Researcher: The target is DNA ligase from Alteromonadales, possibly just one domain of it.

Target sequence: MKELACPSCQQIMTYQGKFVYQCAACEQGYQAQVHCDQCGDRLELLKACGAVDFFCNQCNEMKSKSSADYRLTPQ

Starting nanobody, numbered sequentially along the chain: QVQLQESGGGLVQAGGSLRLSCAASGGTSEIAAMAWFRQAPGKAREFAAGIRLLAGSTDYEDSVKGRFTISRDNAKNTMYLQMNSLKPEDTAVYYCAAERSISTTGRWHEKYVDYWGKGTQVTVSS

Predicted structure:
């Protein structure tokens, strides 16, 4: 999964699976939502043969993990 | 249910100042970020200024940088927008917005807004 910095302290968070990240320094968990970098719509998760890809239904194109816009909801 | 109430709008001459307030009530502990959006006559509603509540970091639309300052009083659950050196093109309805999520790239867009205020009119005369 993409490495994400804690929005409060900027330290790299630990990925916990299922789009959950944890900042050990702040003791704060986050749920990530993945959006299209071009139009902002929520991306569709596509799983194939153990791989994970994103698809933007609005733009009708695949989006890479590195290009997608991640948003964090505190848990 | 989070509710947002704006105040401080009005008529001001170019070069003047206004301070907008947005009081948040209800389940405010779920709010991660707050922002001001504005809608000029005949135009789309666009981001003006935003603040992330945990980090305290702020972002501004280019046309307001250096003139507008967003801030928040956590104890009062109130966000402010200090608007200085106002121009006629700042004339718009200003909306308080609250988001339950934070962008990792600093992107602000009305699609991410979870709660909106009713808006307050700011009119800048020449």
């Amino acid at each position: 999964m993409k490495e994400l910095a804690c929005p409060s302290c900027q330290q790299i968070m630990t990925y916990q699976g299922k789009f959950v990240y944890q900042c050990a320094a702040c003791e704060q968990g986050y749920q990530a939502q993945v959006h299209c970098d071009q139009c902002g719509d929520r991306l569709e998760l596509l799983k194939a043969c153990g791989a994970v890809d994103f698809f933007c239904n609005q733009c009708n194109e695949m989006k890479s993990k590195s290009s997608a816009d991640y948003r964090l909801t505190p848990q | 249910q989070v509710q947002l109430q704006e105040s401080g709008g009005g008529l001001v001459q170019a070069g003047g100042s206004l301070r907008l307030s947005c009081a948040a009530s209800g389940g405010t502990s779920e709010i991660a970020a707050m922002a001001w959006f504005r809608q000029a006559p005949g135009k789309a509603r666009e981001f003006a200024a935003g603040i992330r509540l945990l980090a305290g970091s702020t972002d501004y639309e280019d046309s307001v940088k250096g003139r507008f300052t967003i801030s928040r009083d956590n104890a009062k659950n109130t966000m402010y927008l200090q608007m200085n050196s106002l121009k006629p093109e700042d004339t718009a309805v200003y909306y308080c917005a609250a988001e339950r999520s934070i962008s990792t790239t600093g992107r602000w867009h009305e699609k991410y807004v979870d709660y909106w205020g009713k808006g307050t009119q700011v009119t800048v005369s020449s």

Modeller: All structures here are computed, and every statement about binding is a prediction from those models, not a measurement.

Researcher: Would Ala55→Thr + Ser101→Asn + Ser103→Thr make the binder better?

Modeller: Probably not; it looks worse. In the starting design, Ser101 in CDR3 hydrogen-bonds to target Arg71, while Ser103 and CDR2's Ala55 only graze the target. The variant has no reliable modelled pose, so I can't single out a cause.

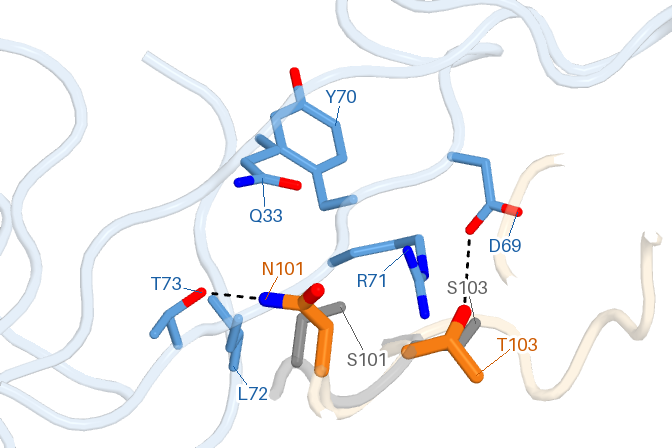
Ser101→Asn and Ser103→Thr near target Asp69 and Arg71, with old side chains gray, new ones orange and target residues blue. The close-ups each come from a single predicted structure, whose polar contacts are dashed; the text follows the consensus of the predictions, so the two can differ.

Researcher: Does Leu54→Gly bind better or worse than the incumbent, our best design so far?

Modeller: Neither; the prediction is about the same. Leu54 in CDR2 only brushes target Tyr30, and glycine only brushes target Ser8, so the side chain seems to contribute little. The starting design stays.

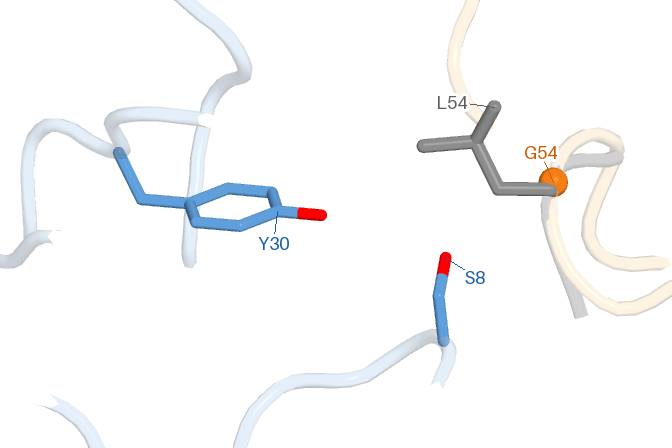
Leu54→Gly with target Ser8 and Tyr30.

Researcher: What would you anticipate from Ser101→Ala alone?

Modeller: A predicted improvement, making this the incumbent. Alanine gives up serine's side-chain hydrogen bond to target Arg71, keeps the backbone one, and nestles against Arg71 and Thr73. The binder's Ser103 also gains hydrogen bonds to target Asp69 and Arg71. A methyl group may seat the loop against this strand better than a hydroxyl does.

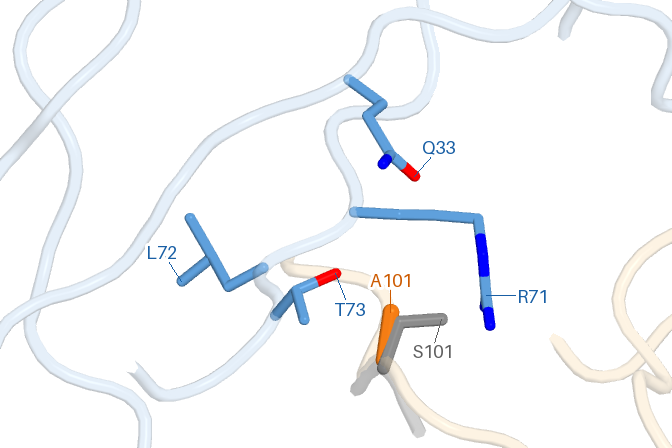
Ser101→Ala with target Arg71 and Thr73.

Researcher: What's the verdict on Ile102→Trp?

Modeller: Unfavourable, with weaker predicted binding. This CDR3 position keeps its backbone pairing with target Leu72, and the indole reaches Pro7 and Pro74. But the binder's Ala32 loses Pro74, and Ala101 loses Thr73 and its hydrogen bond to Arg71. The large ring seems to make its contacts at its neighbours' expense.

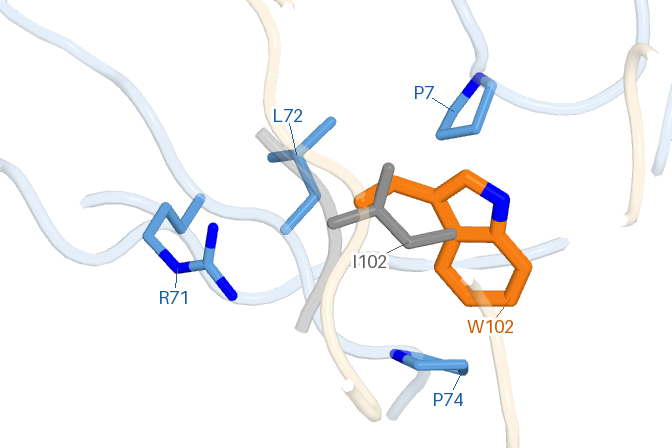
Ile102→Trp with target Pro7, Leu72 and Pro74.

Researcher: What is the expected affinity change for Ala101→Gly + Thr105→Asn + Tyr112→Leu?

Modeller: A predicted decrease. All three sit in CDR3. Glycine makes only faint contact where alanine fitted against target Arg71 and Thr73. Asn105 and Leu112 both lack the hydrogen bonds their predecessors made to target Asp69. A new salt bridge from the binder's Asp114 to Arg71 evidently doesn't compensate.

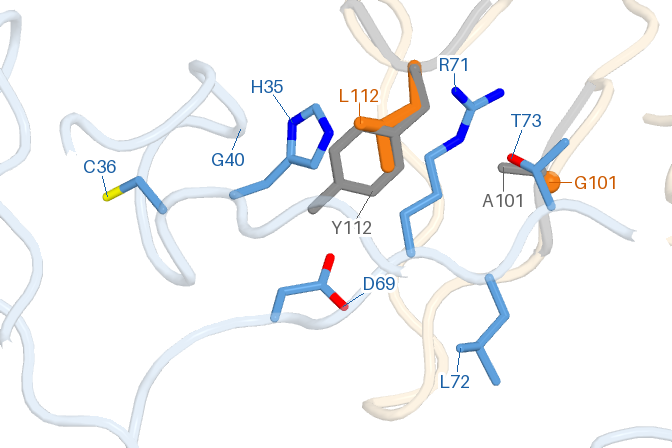
Ala101→Gly and Tyr112→Leu with target His35, Asp69, Arg71 and Thr73.

Researcher: And the expected outcome of Tyr112→Leu by itself?

Modeller: Probably diminished binding. Leucine still lies against target His35, Gly40 and Arg71, and its backbone hydrogen-bonds to Arg71, but contact with Asp69 disappears. The binder's Lys111 also slips off Gly40. I infer that tyrosine's reach and hydroxyl supply something a plain hydrophobic side chain can't.

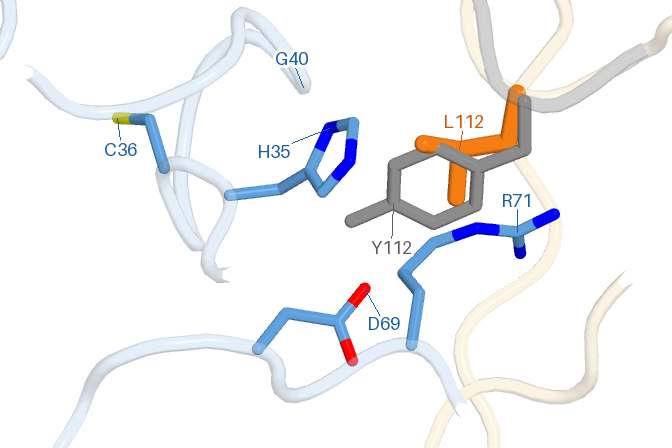
Tyr112→Leu with target His35, Gly40, Asp69 and Arg71.

Researcher: Would Arg100→Phe + Ala101→Asp improve the binder?

Modeller: Probably not; it looks far worse, with no trustworthy pose. Arg100 in CDR3 only skims target Leu72, Thr73 and Pro74, whereas Ala101 sits snugly against Arg71 and Thr73. A carboxylate might be hard to accommodate there, even beside an arginine, but the phenylalanine could also be responsible.

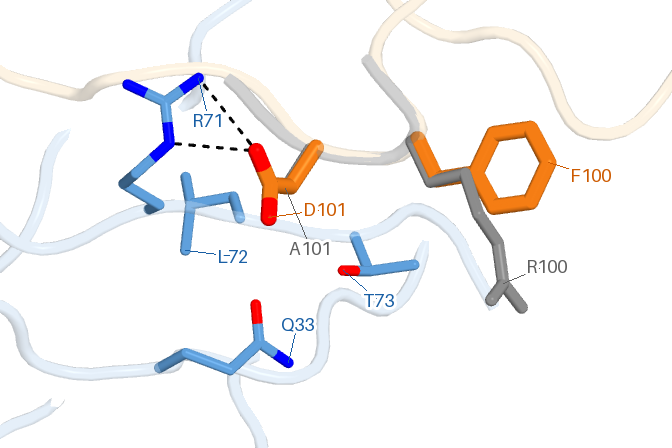
Arg100→Phe and Ala101→Asp with target Arg71, Leu72 and Thr73.

Researcher: I'm deciding whether to order Ile102→Met. Is it better or worse than the incumbent?

Modeller: Worse; predicted binding drops. Methionine keeps the backbone pairing with target Leu72 and touches Pro7. The binder's Ser103 loses its hydrogen bond to target Arg71, while Tyr112 gains one through its backbone. That exchange explains little, though isoleucine's beta-branching may better favour an extended backbone.

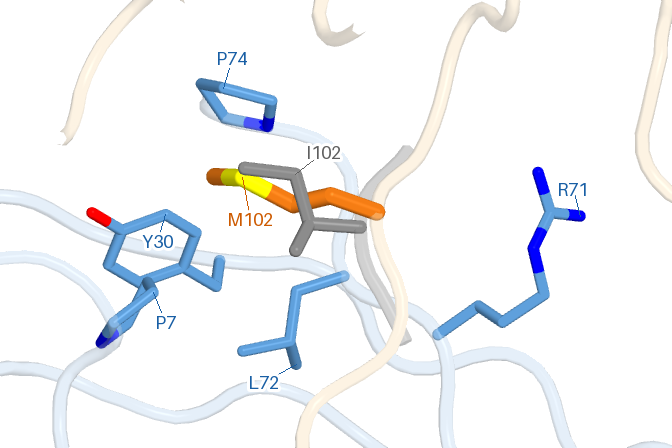
Ile102→Met with target Pro7 and Leu72.

Researcher: What would you anticipate from Glu99→Thr + Ala101→Lys + Arg107→Glu?

Modeller: A steep predicted decline, and the pose becomes uncertain. In the incumbent's CDR3, Glu99 forms a salt bridge with target Arg71, and Arg107 hydrogen-bonds to the backbone of Cys36, Asp37 and Gln38. The variant would put lysine beside Arg71 and glutamate beside Asp37 and Asp69. Like charges may repel at either site.

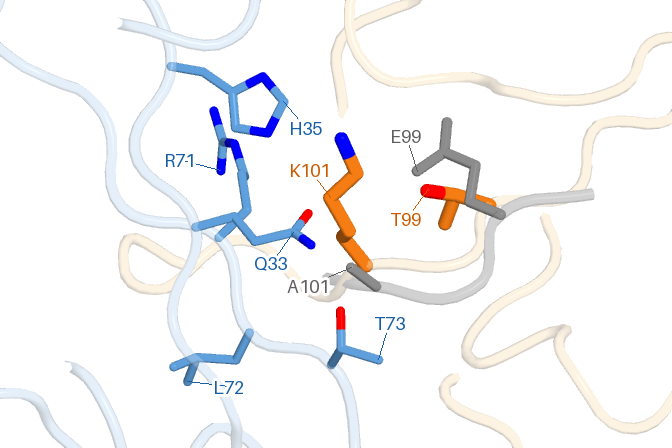
Glu99→Thr and Ala101→Lys with target His35, Arg71 and Thr73.

Researcher: What's the verdict on Ser103→Gly + Thr105→Val + Tyr112→Glu?

Modeller: Very unfavourable in the prediction, which settles on no dependable pose. Each original residue hydrogen-bonds to target Asp69. The substitutions remove those hydroxyls together and introduce a negative charge nearby. That plausibly leaves Asp69 without partners, though the individual costs can't be separated.

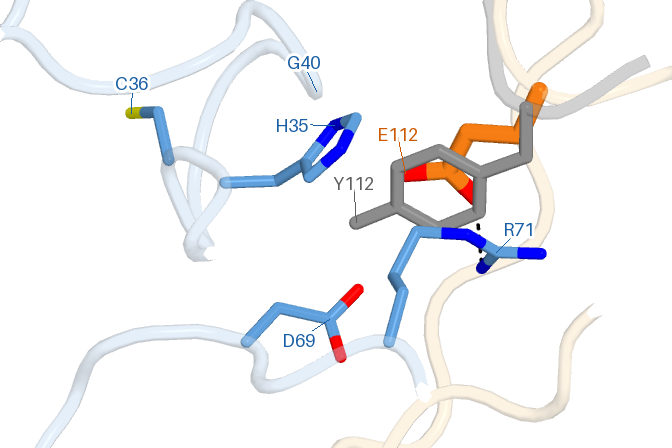
Tyr112→Glu with target His35, Asp69 and Arg71.

Researcher: How is affinity expected to change with Ala101→Thr + Tyr112→Gly?

Modeller: It's predicted to fall. Thr101 hydrogen-bonds to target Arg71 and leans on Leu72 instead of Thr73. Gly112 gives up tyrosine's contacts with His35, Gly40 and Asp69, retaining only a trace with Arg71. Losing the ring could suffice, given the leucine variant, so threonine's own effect stays unclear.

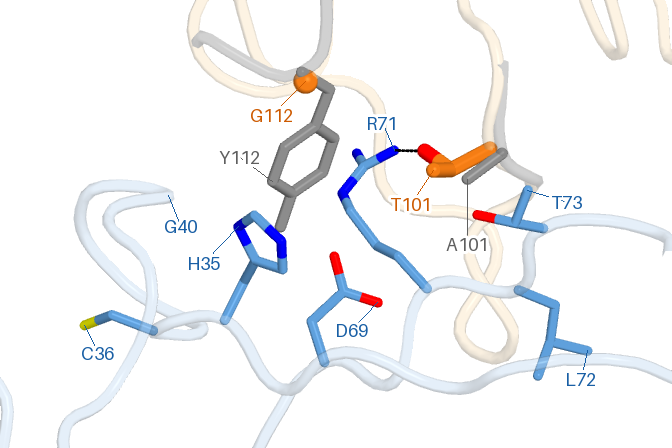
Ala101→Thr and Tyr112→Gly with target His35, Asp69, Arg71 and Thr73.

Researcher: What is the expected outcome of Arg107→Asp?

Modeller: Probably much weaker binding, with no credible pose. Arginine donates hydrogen bonds to the target backbone from Cys36 to Gln38 and rests against Asp37 and Asp69. Aspartate is shorter, can't donate those bonds and is likely repelled by this acidic patch. That also fits the earlier variant containing Glu107.

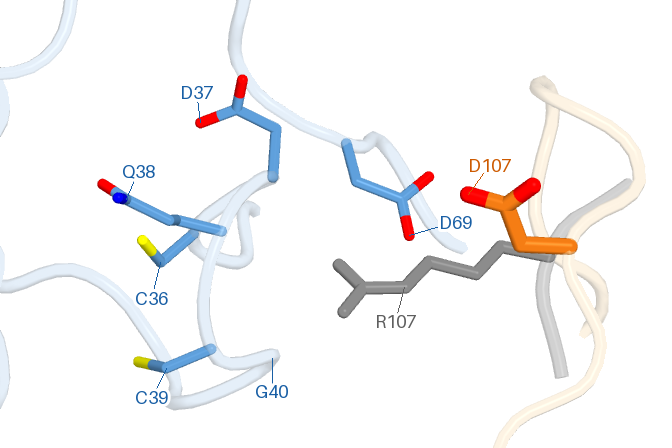
Arg107→Asp with target Cys36, Asp37, Gln38 and Asp69.

Researcher: Would Leu54→Ile + Ser103→Tyr make the binder better?

Modeller: Probably not; it looks worse. Position 54 stays peripheral. Tyr103 lies against target Arg71 and hydrogen-bonds to it, but loses serine's bond to Asp69. The binder's Glu99 and Ala101 lose their bonds to Arg71, while Asp114 gains a salt bridge. I suspect the ring rearranges this region, although it isn't tested alone.

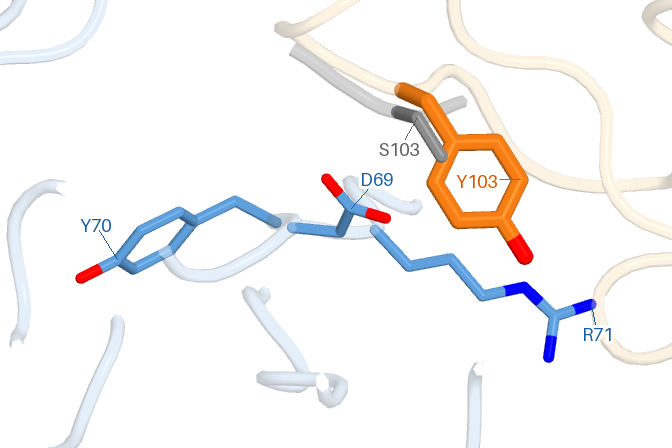
Ser103→Tyr with target Asp69, Tyr70 and Arg71.

Researcher: Does Ala55→Ser + Arg100→Val + His109→Arg bind better or worse than the incumbent?

Modeller: Better; predicted binding improves, and all three carry forward. Positions 55 and 100 remain in light contact. In CDR3, His109 hardly reached the target, but arginine hydrogen-bonds to the backbone of Asp37 and Gln38 and covers Gly40. The binder's Lys111 and Tyr112 gain hydrogen bonds, while Ala101 and Ser103 lose theirs to target Arg71. A long cation suits this acidic loop, but I can't credit it separately.

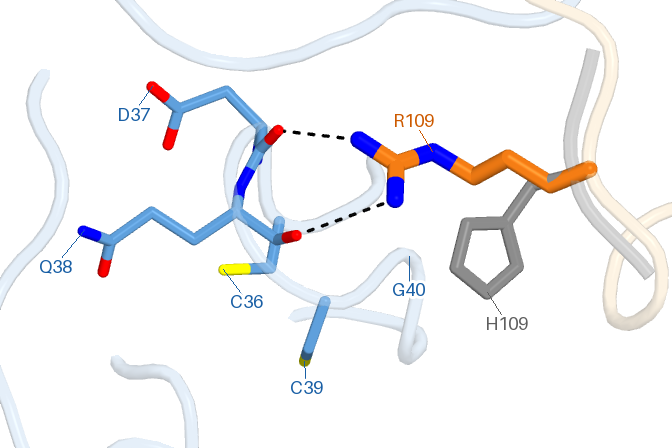
His109→Arg with target Asp37, Gln38 and Gly40.

Researcher: What would you anticipate from Leu54→Gly on this new incumbent?

Modeller: Essentially no predicted change, so leucine stays. Its glancing contacts with target Ser8, Tyr30 and Pro74 shrink to a faint one with Ser8. Again, little seems to depend on this side chain.

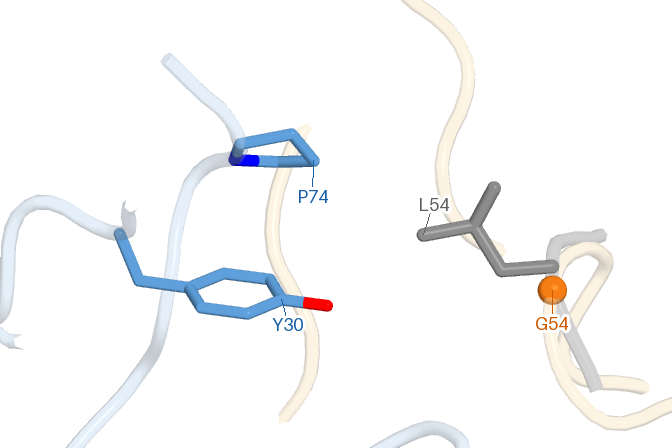
Leu54→Gly with target Tyr30 and Pro74.

Researcher: What's the verdict on Ile102→Val + Arg107→Lys?

Modeller: Favourable: predicted binding improves, and this becomes the incumbent. Valine, smaller but still beta-branched, keeps the contact with target Pro7 and the pairing with Leu72. Lysine loses the hydrogen bond to Asp37's backbone but keeps a positive charge against Asp37 and Asp69. The binder's Leu54 also settles against target Ser8. These modest shifts don't clearly explain the gain or say which substitution supplies it.

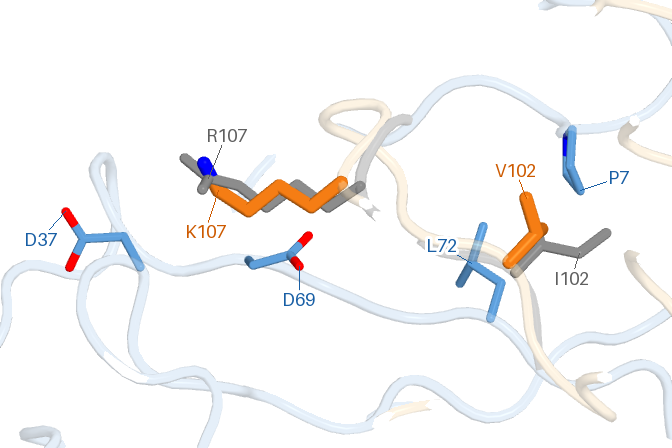
Ile102→Val and Arg107→Lys with target Pro7, Asp37, Asp69 and Leu72.

Researcher: What is the expected affinity change for Glu99→Gly?

Modeller: A predicted increase, so Gly99 carries forward. The salt bridge to target Arg71 goes, and glycine makes no lasting contact. Yet the binder's Ala101 and Ser103 regain their hydrogen bonds to Arg71, and Thr104 adds a backbone bond to Asp69. Glycine may free Arg71 or the loop to adopt a better arrangement, one worth more than the salt bridge.

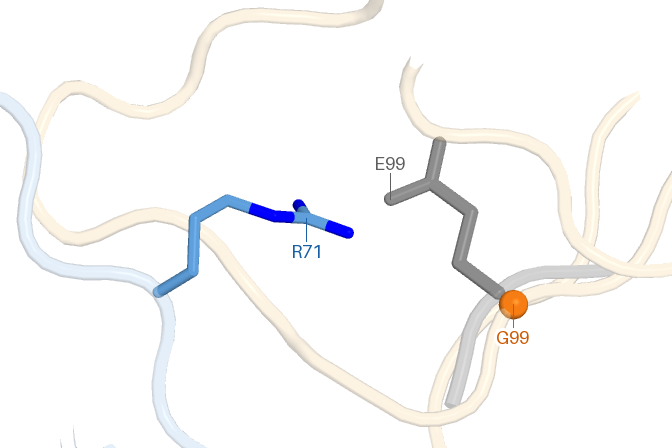
Glu99→Gly with target Arg71.

Researcher: What is the expected outcome of Ser103→Ala?

Modeller: Probably greatly diminished binding. Serine hydrogen-bonds to target Asp69 and Arg71, whereas alanine merely grazes the surface. The binder's Thr104 loses its backbone bond to Asp69 too, and new contacts from Leu54, Ser55 and Val102 don't make up for it. This small hydroxyl appears to organise the surrounding network.

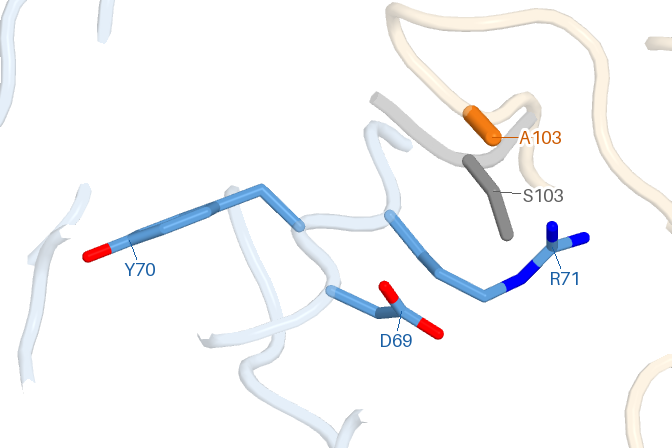
Ser103→Ala with target Asp69, Tyr70 and Arg71.

Researcher: Would Ala101→Trp + Lys107→Asn + Arg109→Thr make the binder better?

Modeller: Probably not; it looks far worse, and no pose is convincing. Tryptophan may crowd alanine's niche by target Arg71 and Thr73. Lys107 now only brushes Asp37, but Arg109 bonds to the backbone of Asp37 and Gln38, and both positive charges vanish. Crowding, lost attraction or both could be responsible.

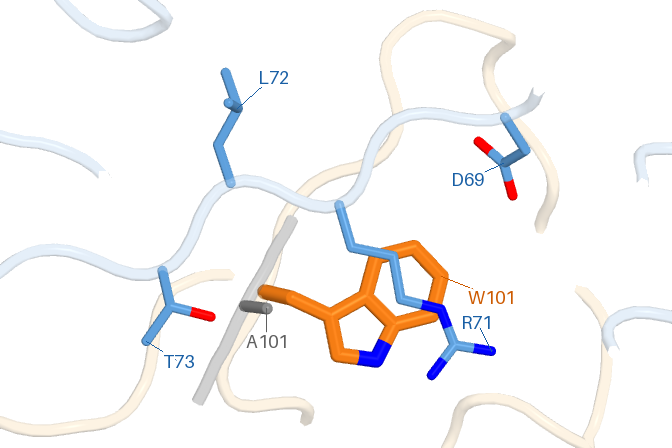
Ala101→Trp with target Arg71, Leu72 and Thr73.

Researcher: Which design is best overall?

Modeller: The one carrying Ala55→Ser + Glu99→Gly + Arg100→Val + Ser101→Ala + Ile102→Val + Arg107→Lys + His109→Arg. It has a confidently modelled interface and is predicted to bind far better than the start.

Its sequence: QVQLQESGGGLVQAGGSLRLSCAASGGTSEIAAMAWFRQAPGKAREFAAGIRLLSGSTDYEDSVKGRFTISRDNAKNTMYLQMNSLKPEDTAVYYCAAGVAVSTTGKWREKYVDYWGKGTQVTVSS

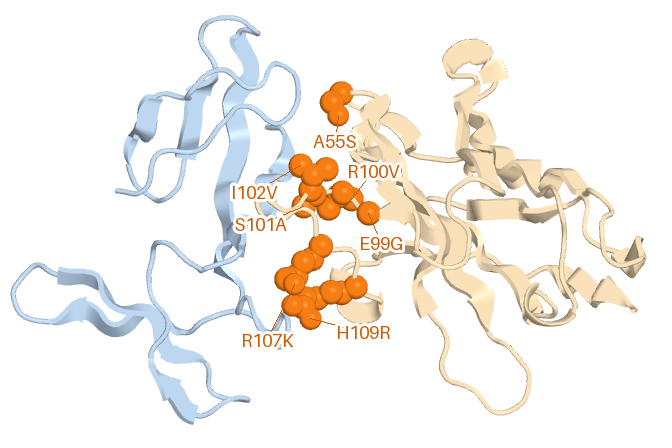
The whole final complex, with the target pale blue, the binder pale orange and side chains that differ from the start as orange spheres.

Researcher: What does this target want from a binder?

Modeller: The predictions favour a CDR3 lying along the target strand from Asp69 to Thr73, with the backbones of binder residues 102 and 104 paired to Leu72 and Tyr70. They favour alanine at 101, a compact beta-branched residue at 102, and glycine over glutamate at 99. Around target Asp69 they favour hydroxyls: Ser103 and Tyr112 have direct support, while Thr105 is supported by its contacts and by combined substitutions.

Toward the target's acidic loop, the preferred design presents Lys107, Arg109 and Lys111, the last forming a salt bridge with Asp41. The leucine side chain at 54 appears to matter little.

The predictions argue against negative charge at 107, tryptophan or methionine at 102, and losing serine at 103 or tyrosine at 112. Large or charged residues at 101 also look risky, though they appear only alongside other substitutions.